Scientist: What is the target?

Colleague: It is a GAF domain-containing protein from Streptomyces, possibly just one domain of it, and the binder is a nanobody. The structures are computed, and every effect on binding is a prediction from the modelled interface, with nothing measured.

Scientist: Here is the target: MNTGRLLLLPDDPEAPERERRLAARGLGAAPVPALDAHAARLAAGAGAPFAGVNFVHTDHQYLAGLHPPGVPAAARRVARAHGFSPYVVVRRKALVLDDVLDYPRFSPNEAVDFSGIRAYLGAPLTDHDGFVLGTLWAAAREPRDWGREALALVKTLAAEVAPLVRGTAGA

And the starting nanobody: DVQLQESGGGLVQAGGSLRLSCAASGSLSSFLIVGWWRQAPGKEREFVARISRDGSTRLADSVKGRFTISIDSAENTLALQMNRLKPEDTAVYYCFAVARFLYWGQGTQVTVSS

Predicted structure:
């Protein structure tokens, strides 16, 4: 019998406000090519095969940026409980998992069983006033020693996302 | 915009050495990350090594102790010294740079014969 304790997501009292902000900006419903490119920058620099930008809605997540980018727009909607980005959003701090299986809180996550994810590096994406909208992340199917250099990279690149999506004049 | 050009690839016997170079049209010290990935036939690209802006380096486990990555500031070139080469090191080696954009070189072939 599974008590459910290790599989539960944390409470997310900011979800209604996040949903309103995402809607107001038109975020989280379609791929953003600039964010695919942003994910590719992180993947290359961190030495990881996968990276992405998730906006975290009340009932789902959307992969607005993704590397490799070959996932169609309709398939970029993922379950709210999938992966580790919801924990980054709620904690408002970067999450560095060199091996997910070393962490009892995270090892039951379906990303381990269904996607084979063993390593995760994620940083919060903040709005202009510090509100967390989502996550920039890298991942691999084997353990990784991410190192402080990759952590610094993901934080630097995460800080660049808000200007990319807020600036309608961006190009 | 920024151009990256690899050189130094070729055919070498197992146990041998090669030195790859990557010339850049912009200052290498201004990029967030510079480094190397490689792609063996029929496989996906694989991380090899990187240098961060603060000079910190990281190498993939498969090449630790055999490869060394460095920047020659005077010549504005990135180098990959590859020693004790093995047949499994056979690949196209790509220089990359992370800045405002991600830049890739065109690749240089390294072939290690047994």
């Amino acid at each position: 019998m599974n008590t459910g304790r290790l599989l539960l997501l944390p409470d997310d009292p900011e979800a209604p406000e996040r949903e309103r902000r995402l809607a107001a900006r038109g975020l989280g419903a379609a791929p953003v090519p600039a964010l695919d490119a942003h994910a590719a920058r992180l993947a290359a620099g961190a030495g990881a095969p996968f990276a992405g930008v998730n906006f975290v809605h009340t009932d789902h997540q959307y992969l607005a940026g993704l590397h490799p980018p070959g996932v169609p727009a309709a398939a970029r909607r993922v379950a709210r409980a999938h992966g580790f980005s919801p924990y980054v959003v709620v904690r408002r701090k970067a999450l560095v998992l060199d091996d997910v299986l070393d962490y009892p809180r995270f090892s039951p996550n379906e990303a381990v069983d269904f996607s084979g994810i063993r390593a995760y590096l994620g940083a919060p994406l903040t709005d202009h006033d510090g509100f967390v909208l989502g996550t920039l992340w890298a991942a691999a199917r084997e353990p990784r020693d991410w190192g402080r250099e990759a952590l610094a990279l993901v934080k630097t690149l995460a800080a660049e996302v808000a200007p990319l999506v807020r600036g309608t004049a961006g190009a | 915009d920024v151009q990256l050009q690899e050189s130094g690839g070729g055919l070498v016997q197992a146990g041998g050495s090669l030195r790859l170079s990557c010339a850049a049209s912009g200052s290498l010290s201004s990029f967030l990350i510079v480094g190397w990935w490689r792609q063996a036939p029929g496989k996906e690209r694989e991380f090899v090594a990187r240098i961060s802006r603060d000079g910190s380096t990281r190498l993939a486990d498969s090449v630790k102790g055999r490869f060394t990555i460095s920047i020659d500031s005077a010549e504005n070139t990135l180098a990959l010294q590859m020693n004790r080469l093995k047949p499994e090191d056979t690949a196209v080696y790509y220089c990359f740079a992370v800045a405002r954009f991600l830049y890739w070189g065109q690749g240089t072939q390294v072939t290690v014969s047994s």

Where do they meet?

Colleague: The site comprises the target's helical stretches from Ala40 to Ala46 and Arg148 to Glu160, plus neighbouring loops. Nanobody numbering simply runs along the sequence.

Scientist: The binder's Val98, in CDR3, grazes the target's Arg41 and Gly45. What about Val98 to Ile?

Colleague: That is predicted to weaken binding greatly. The mutant has no reliable placement, perhaps because there is no room for an extra carbon.

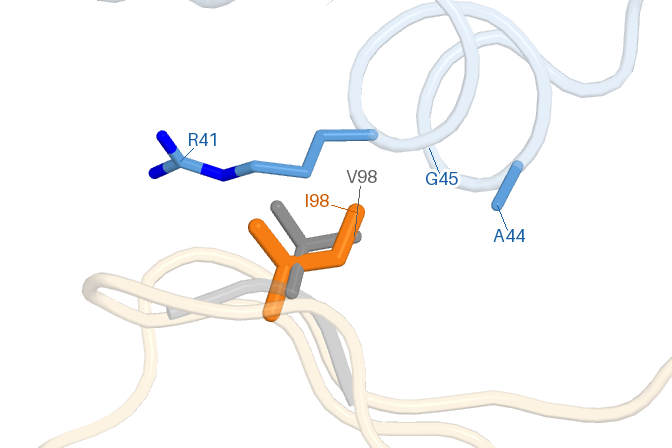
Val98 to Ile near the target's Arg41, Ala44 and Gly45, with the old side chain gray, the new orange and target residues blue. In every panel, a dashed line is a polar contact in that particular model; only those that persist from model to model count as bonds in the text.

Scientist: In CDR2, Ser52 rests against the target's Glu149. How does Ser52 to Arg fare?

Colleague: Predicted binding drops sharply, and the complex becomes uncertain. Opposite charges look attractive, but the binder already has Arg50 and Arg58 nearby, so another arginine may crowd them.

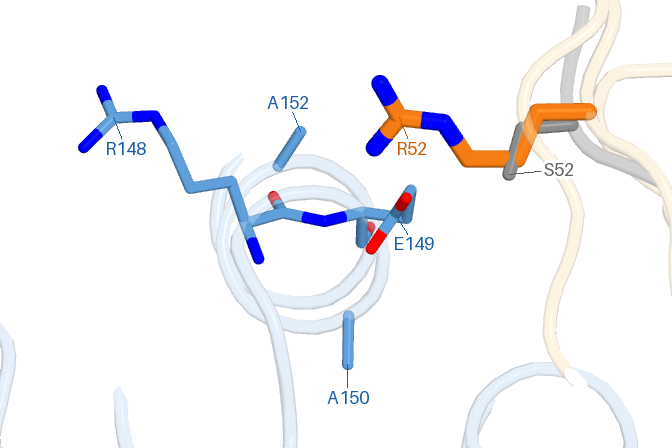
Ser52 to Arg, laid onto the earlier design's pose, near the target's Arg148, Glu149 and Ala150.

Scientist: Leu32, in CDR1, lies against the target's Leu153 and Thr156. And Leu32 to Gln?

Colleague: It is expected to weaken binding severely. No dependable arrangement emerges; a polar amide is probably a poor cover for that greasy patch.

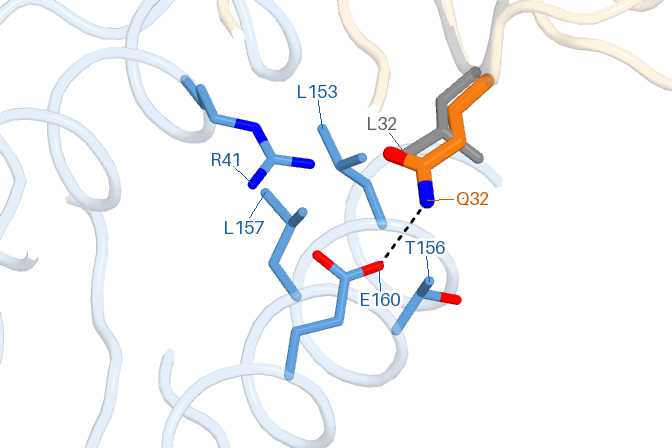
Leu32 to Gln near the target's Leu153, Thr156 and Leu157.

Scientist: Ala99, in CDR3, hydrogen-bonds through its backbone to the target's Arg41. What does Ala99 to Arg do?

Colleague: Binding is predicted to be far weaker, with no trustworthy fit. A long, positive side chain may be unwelcome so close to Arg41.

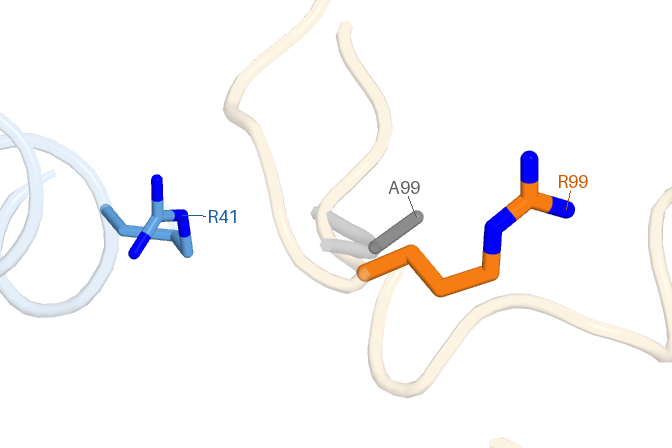
Ala99 to Arg beside the target's Arg41.

Scientist: And Ala99 to Gly, at that same backbone contact?

Colleague: This is predicted to strengthen binding greatly, and the mutant becomes the template, our best design so far. The Arg41 bond stays. The binder's Arg50 now leans on the target's Ala46 and Glu149, while its Ser56 leaves Glu149. Glycine's flexibility may let the loop settle more comfortably.

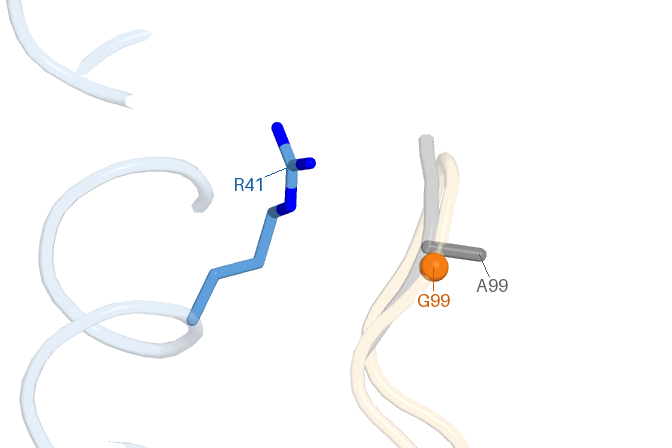
Ala99 to Gly beside the target's Arg41.

Scientist: Arg58, in CDR2, forms salt bridges with the target's Asp145 and Glu149, touches Glu149 and bonds to Asp145's backbone. What about Arg58 to Asn?

Colleague: Predicted binding is essentially unchanged, so the template keeps arginine. Asparagine retains only the backbone hydrogen bond, suggesting the salt bridges are dispensable in this design.

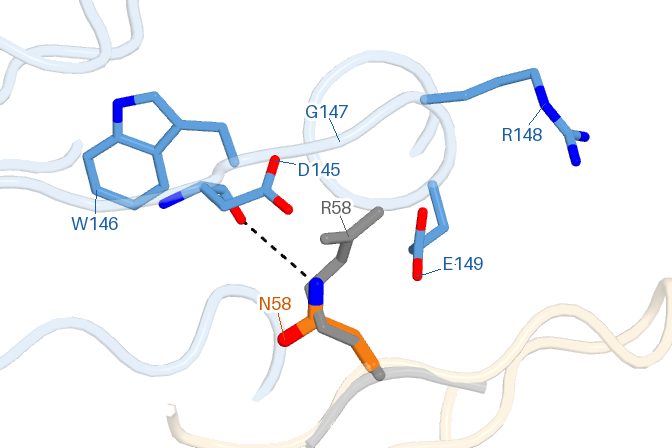
Arg58 to Asn near the target's Asp145 and Glu149.

Scientist: Back to Leu32, over the target's Leu153 and Thr156. What comes of Leu32 to Tyr?

Colleague: The substitution is predicted to strengthen binding and joins the template. Tyrosine keeps those contacts, reaches Leu157 and Glu160, and hydrogen-bonds to Glu160. The binder's Val98 also settles against Arg41. Unlike glutamine, the ring can presumably cover the hydrophobic patch while delivering a polar tip beyond it.

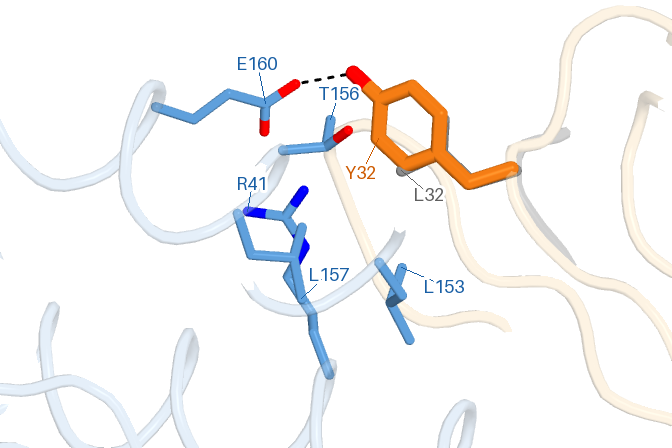
Leu32 to Tyr near the target's Leu153, Thr156, Leu157 and Glu160.

Scientist: Phe101, in CDR3, only brushes the target's Arg41. Does Phe101 to Tyr matter?

Colleague: It makes no appreciable difference to predicted binding and is not kept. Tyrosine is just as peripheral, and its hydroxyl apparently finds no target partner.

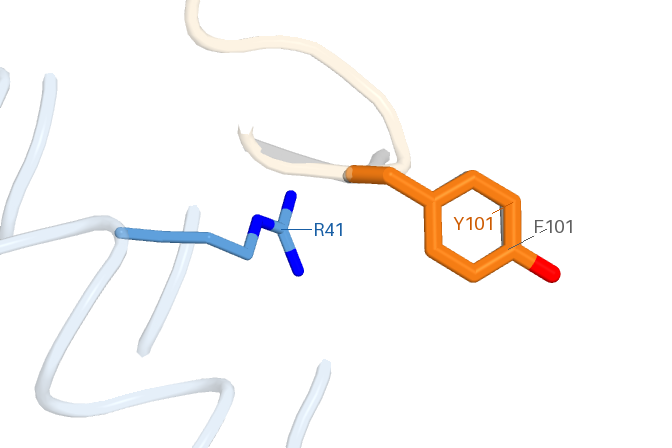
Phe101 to Tyr near the target's Arg41.

Scientist: Ile33, in CDR1, touches the target's Gly45, Glu149 and Leu153. How about Ile33 to Tyr?

Colleague: A large loss of binding is predicted, and the nanobody's position is unresolved. Isoleucine sits where the two helices meet, a space likely too tight for the ring.

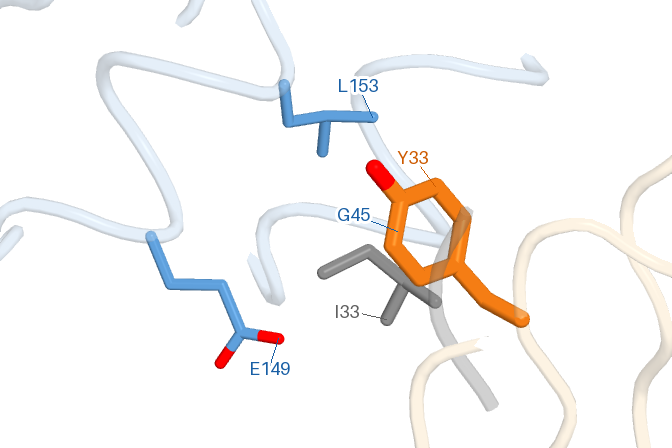
Ile33 to Tyr near the target's Gly45, Glu149 and Leu153.

Scientist: The template's Arg58 touches and forms salt bridges with both Asp145 and Glu149. What happens with Arg58 to Lys?

Colleague: That is predicted to weaken binding, so arginine stays. Lysine holds Asp145 but not Glu149. The binder's Arg50 also loses its salt bridge to Glu149, which Ser52 and Ser56 contact instead. Since asparagine was tolerated earlier without any charge, this rearrangement may matter more than position 58's own lost bridge.

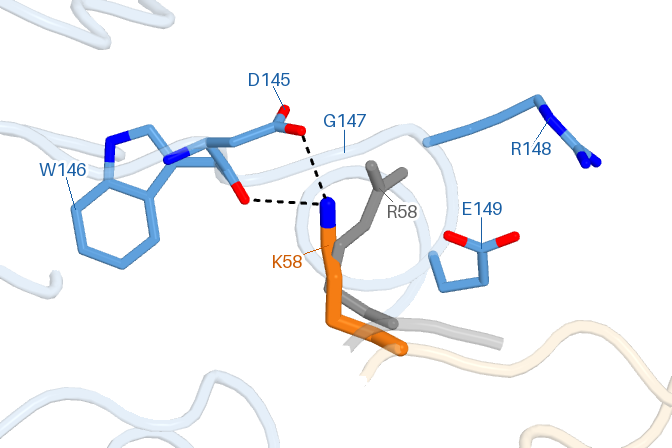
Arg58 to Lys near the target's Asp145 and Glu149.

Scientist: Arg100, in CDR3, also bonds to the target's Arg41 through its backbone. What of Arg100 to Ile?

Colleague: Expected binding falls steeply. The backbone bond survives, and the only contact lost is the binder's Arg58 resting on Asp145. The contacts do not explain so large an effect.

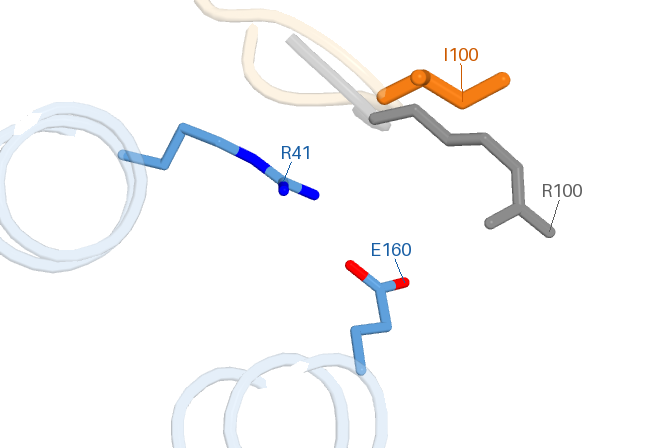
Arg100 to Ile with the target's Arg41 and Glu160.

Scientist: Phe96, at the base of CDR3, covers the target's Ala44 and Gly45. And Phe96 to Trp?

Colleague: It is predicted to weaken binding drastically, leaving no credible docking. Such small target residues let the helix come very close, and the larger ring probably pushes it away.

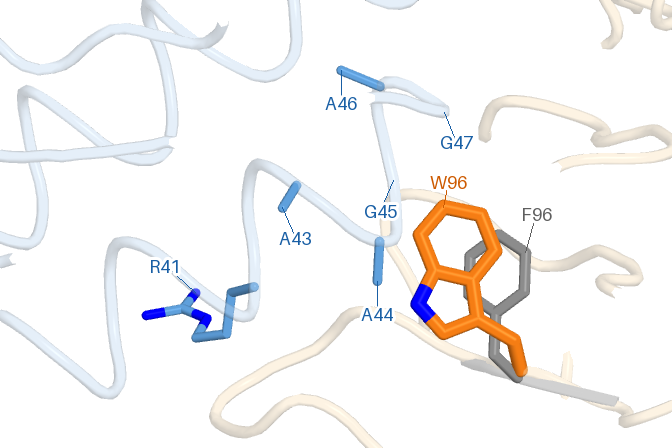
Phe96 to Trp, laid onto the earlier design's pose, near the target's Ala44 and Gly45.

Scientist: Val98 now rests against the target's Arg41. What does Val98 to Glu give?

Colleague: Much weaker predicted binding, and no settled complex. Glutamate could in principle pair with Arg41, but taken with isoleucine, the result suggests a snug spot suited to something small and nonpolar.

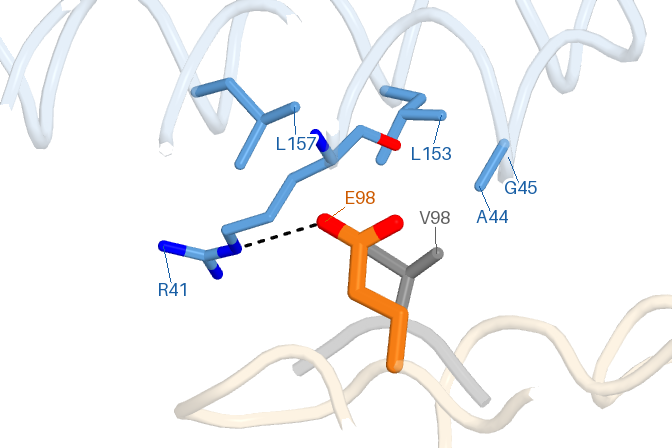
Val98 to Glu near the target's Arg41, Gly45 and Leu153.

Scientist: Ser56, in CDR2, has no lasting target contact in the template. What about Ser56 to Ile?

Colleague: This one is predicted to strengthen binding and is carried forward. Isoleucine lies against the target's Arg148 and Glu149, probably using the hydrocarbon stems of those charged side chains. The binder's Ser52 also meets Glu149, and Arg50 bonds to Gly45's backbone.

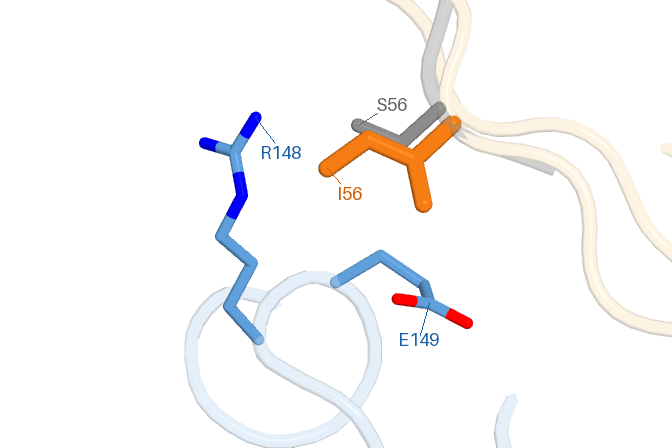
Ser56 to Ile beside the target's Arg148 and Glu149.

Scientist: Gly99 still makes its backbone bond to the target's Arg41. How does Gly99 to Pro do?

Colleague: Binding is predicted to weaken sharply, and the placement is unreliable. Proline stiffens the backbone and removes its amide hydrogen, which may disturb a loop that seems to favor freedom here.

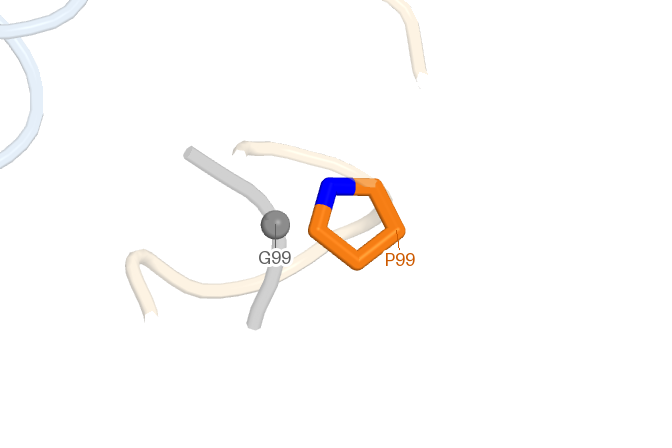
Gly99 to Pro, with no target residue close enough to be drawn.

Scientist: Ile56 touches the target's Arg148 and Glu149. And Ile56 to Val?

Colleague: Predicted binding holds about level, and isoleucine remains. Valine touches only Glu149, so a branched nonpolar group there may be enough without reaching Arg148.

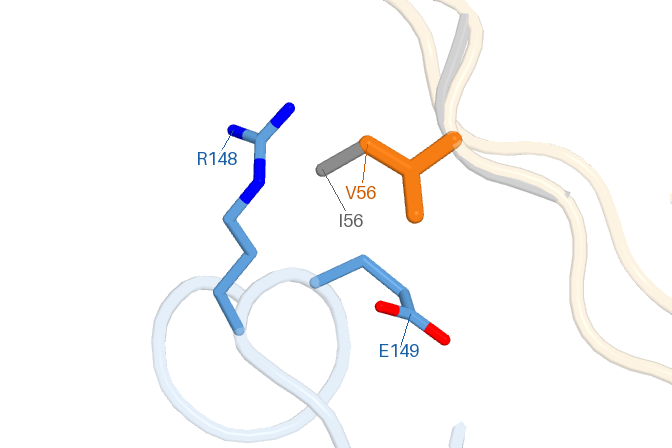
Ile56 to Val beside the target's Arg148 and Glu149.

Scientist: Arg58 still pairs with Asp145 and Glu149. What about Arg58 to Trp?

Colleague: The substitution is expected to weaken binding greatly. Tryptophan keeps contact with Asp145, including the backbone bond, but forms no salt bridges. The binder's Arg50 loses its Gly45 bond and its packing against Ala46 and Glu149. As with lysine, disturbing Arg50 may be the real cost.

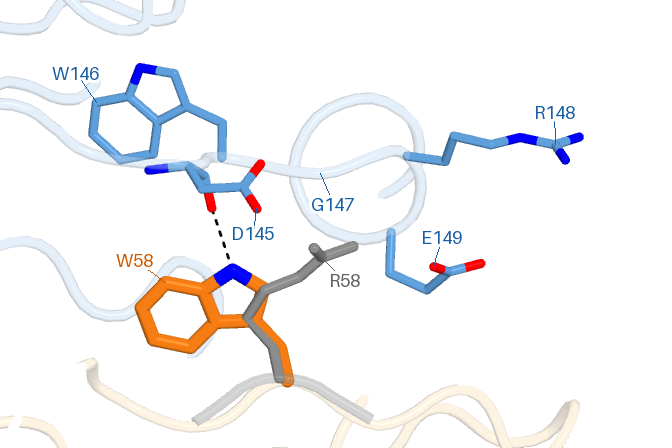
Arg58 to Trp near the target's Asp145 and Glu149.

Scientist: Which design comes out best?

Colleague: The one combining Ala99 to Gly, Leu32 to Tyr and Ser56 to Ile. It is predicted to bind far more strongly than the start, with a confidently modelled interface.

Its sequence is: DVQLQESGGGLVQAGGSLRLSCAASGSLSSFYIVGWWRQAPGKEREFVARISRDGITRLADSVKGRFTISIDSAENTLALQMNRLKPEDTAVYYCFAVGRFLYWGQGTQVTVSS

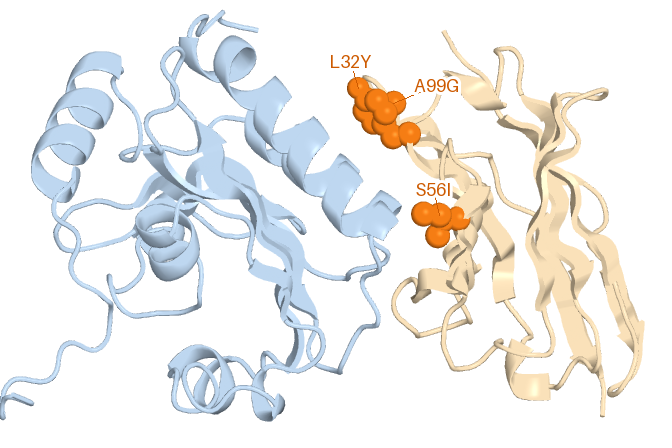
The whole final complex, target pale blue and binder pale orange, with side chains that differ from the start as orange spheres.

Scientist: So what does this target want from a binder?

Colleague: The predictions favor a close, nonpolar fit around the target's Ala44 and Gly45, supplied by the binder's Ile33, Phe96 and Val98. Trp37, Phe47, Leu102 and Trp104 add to that surface, though they were never varied. At the target's Arg41, they favor backbone bonds from a flexible Gly99 and a retained Arg100.

On the other helix, they favor tyrosine at binder position 32, covering Leu153 and reaching Glu160, and isoleucine or valine at 56, against Glu149. Arg50 appears best left undisturbed, bonding to the target's backbone and pairing with Glu149, with Arg58 alongside, although asparagine was tolerated there in an earlier template.

They disfavor extra bulk at binder positions 33, 96 and 98, glutamine at 32, proline at 99, isoleucine at 100, and lysine or tryptophan at 58. New charges at 52, 98 and 99 also fare poorly, even where an opposite charge lies close by.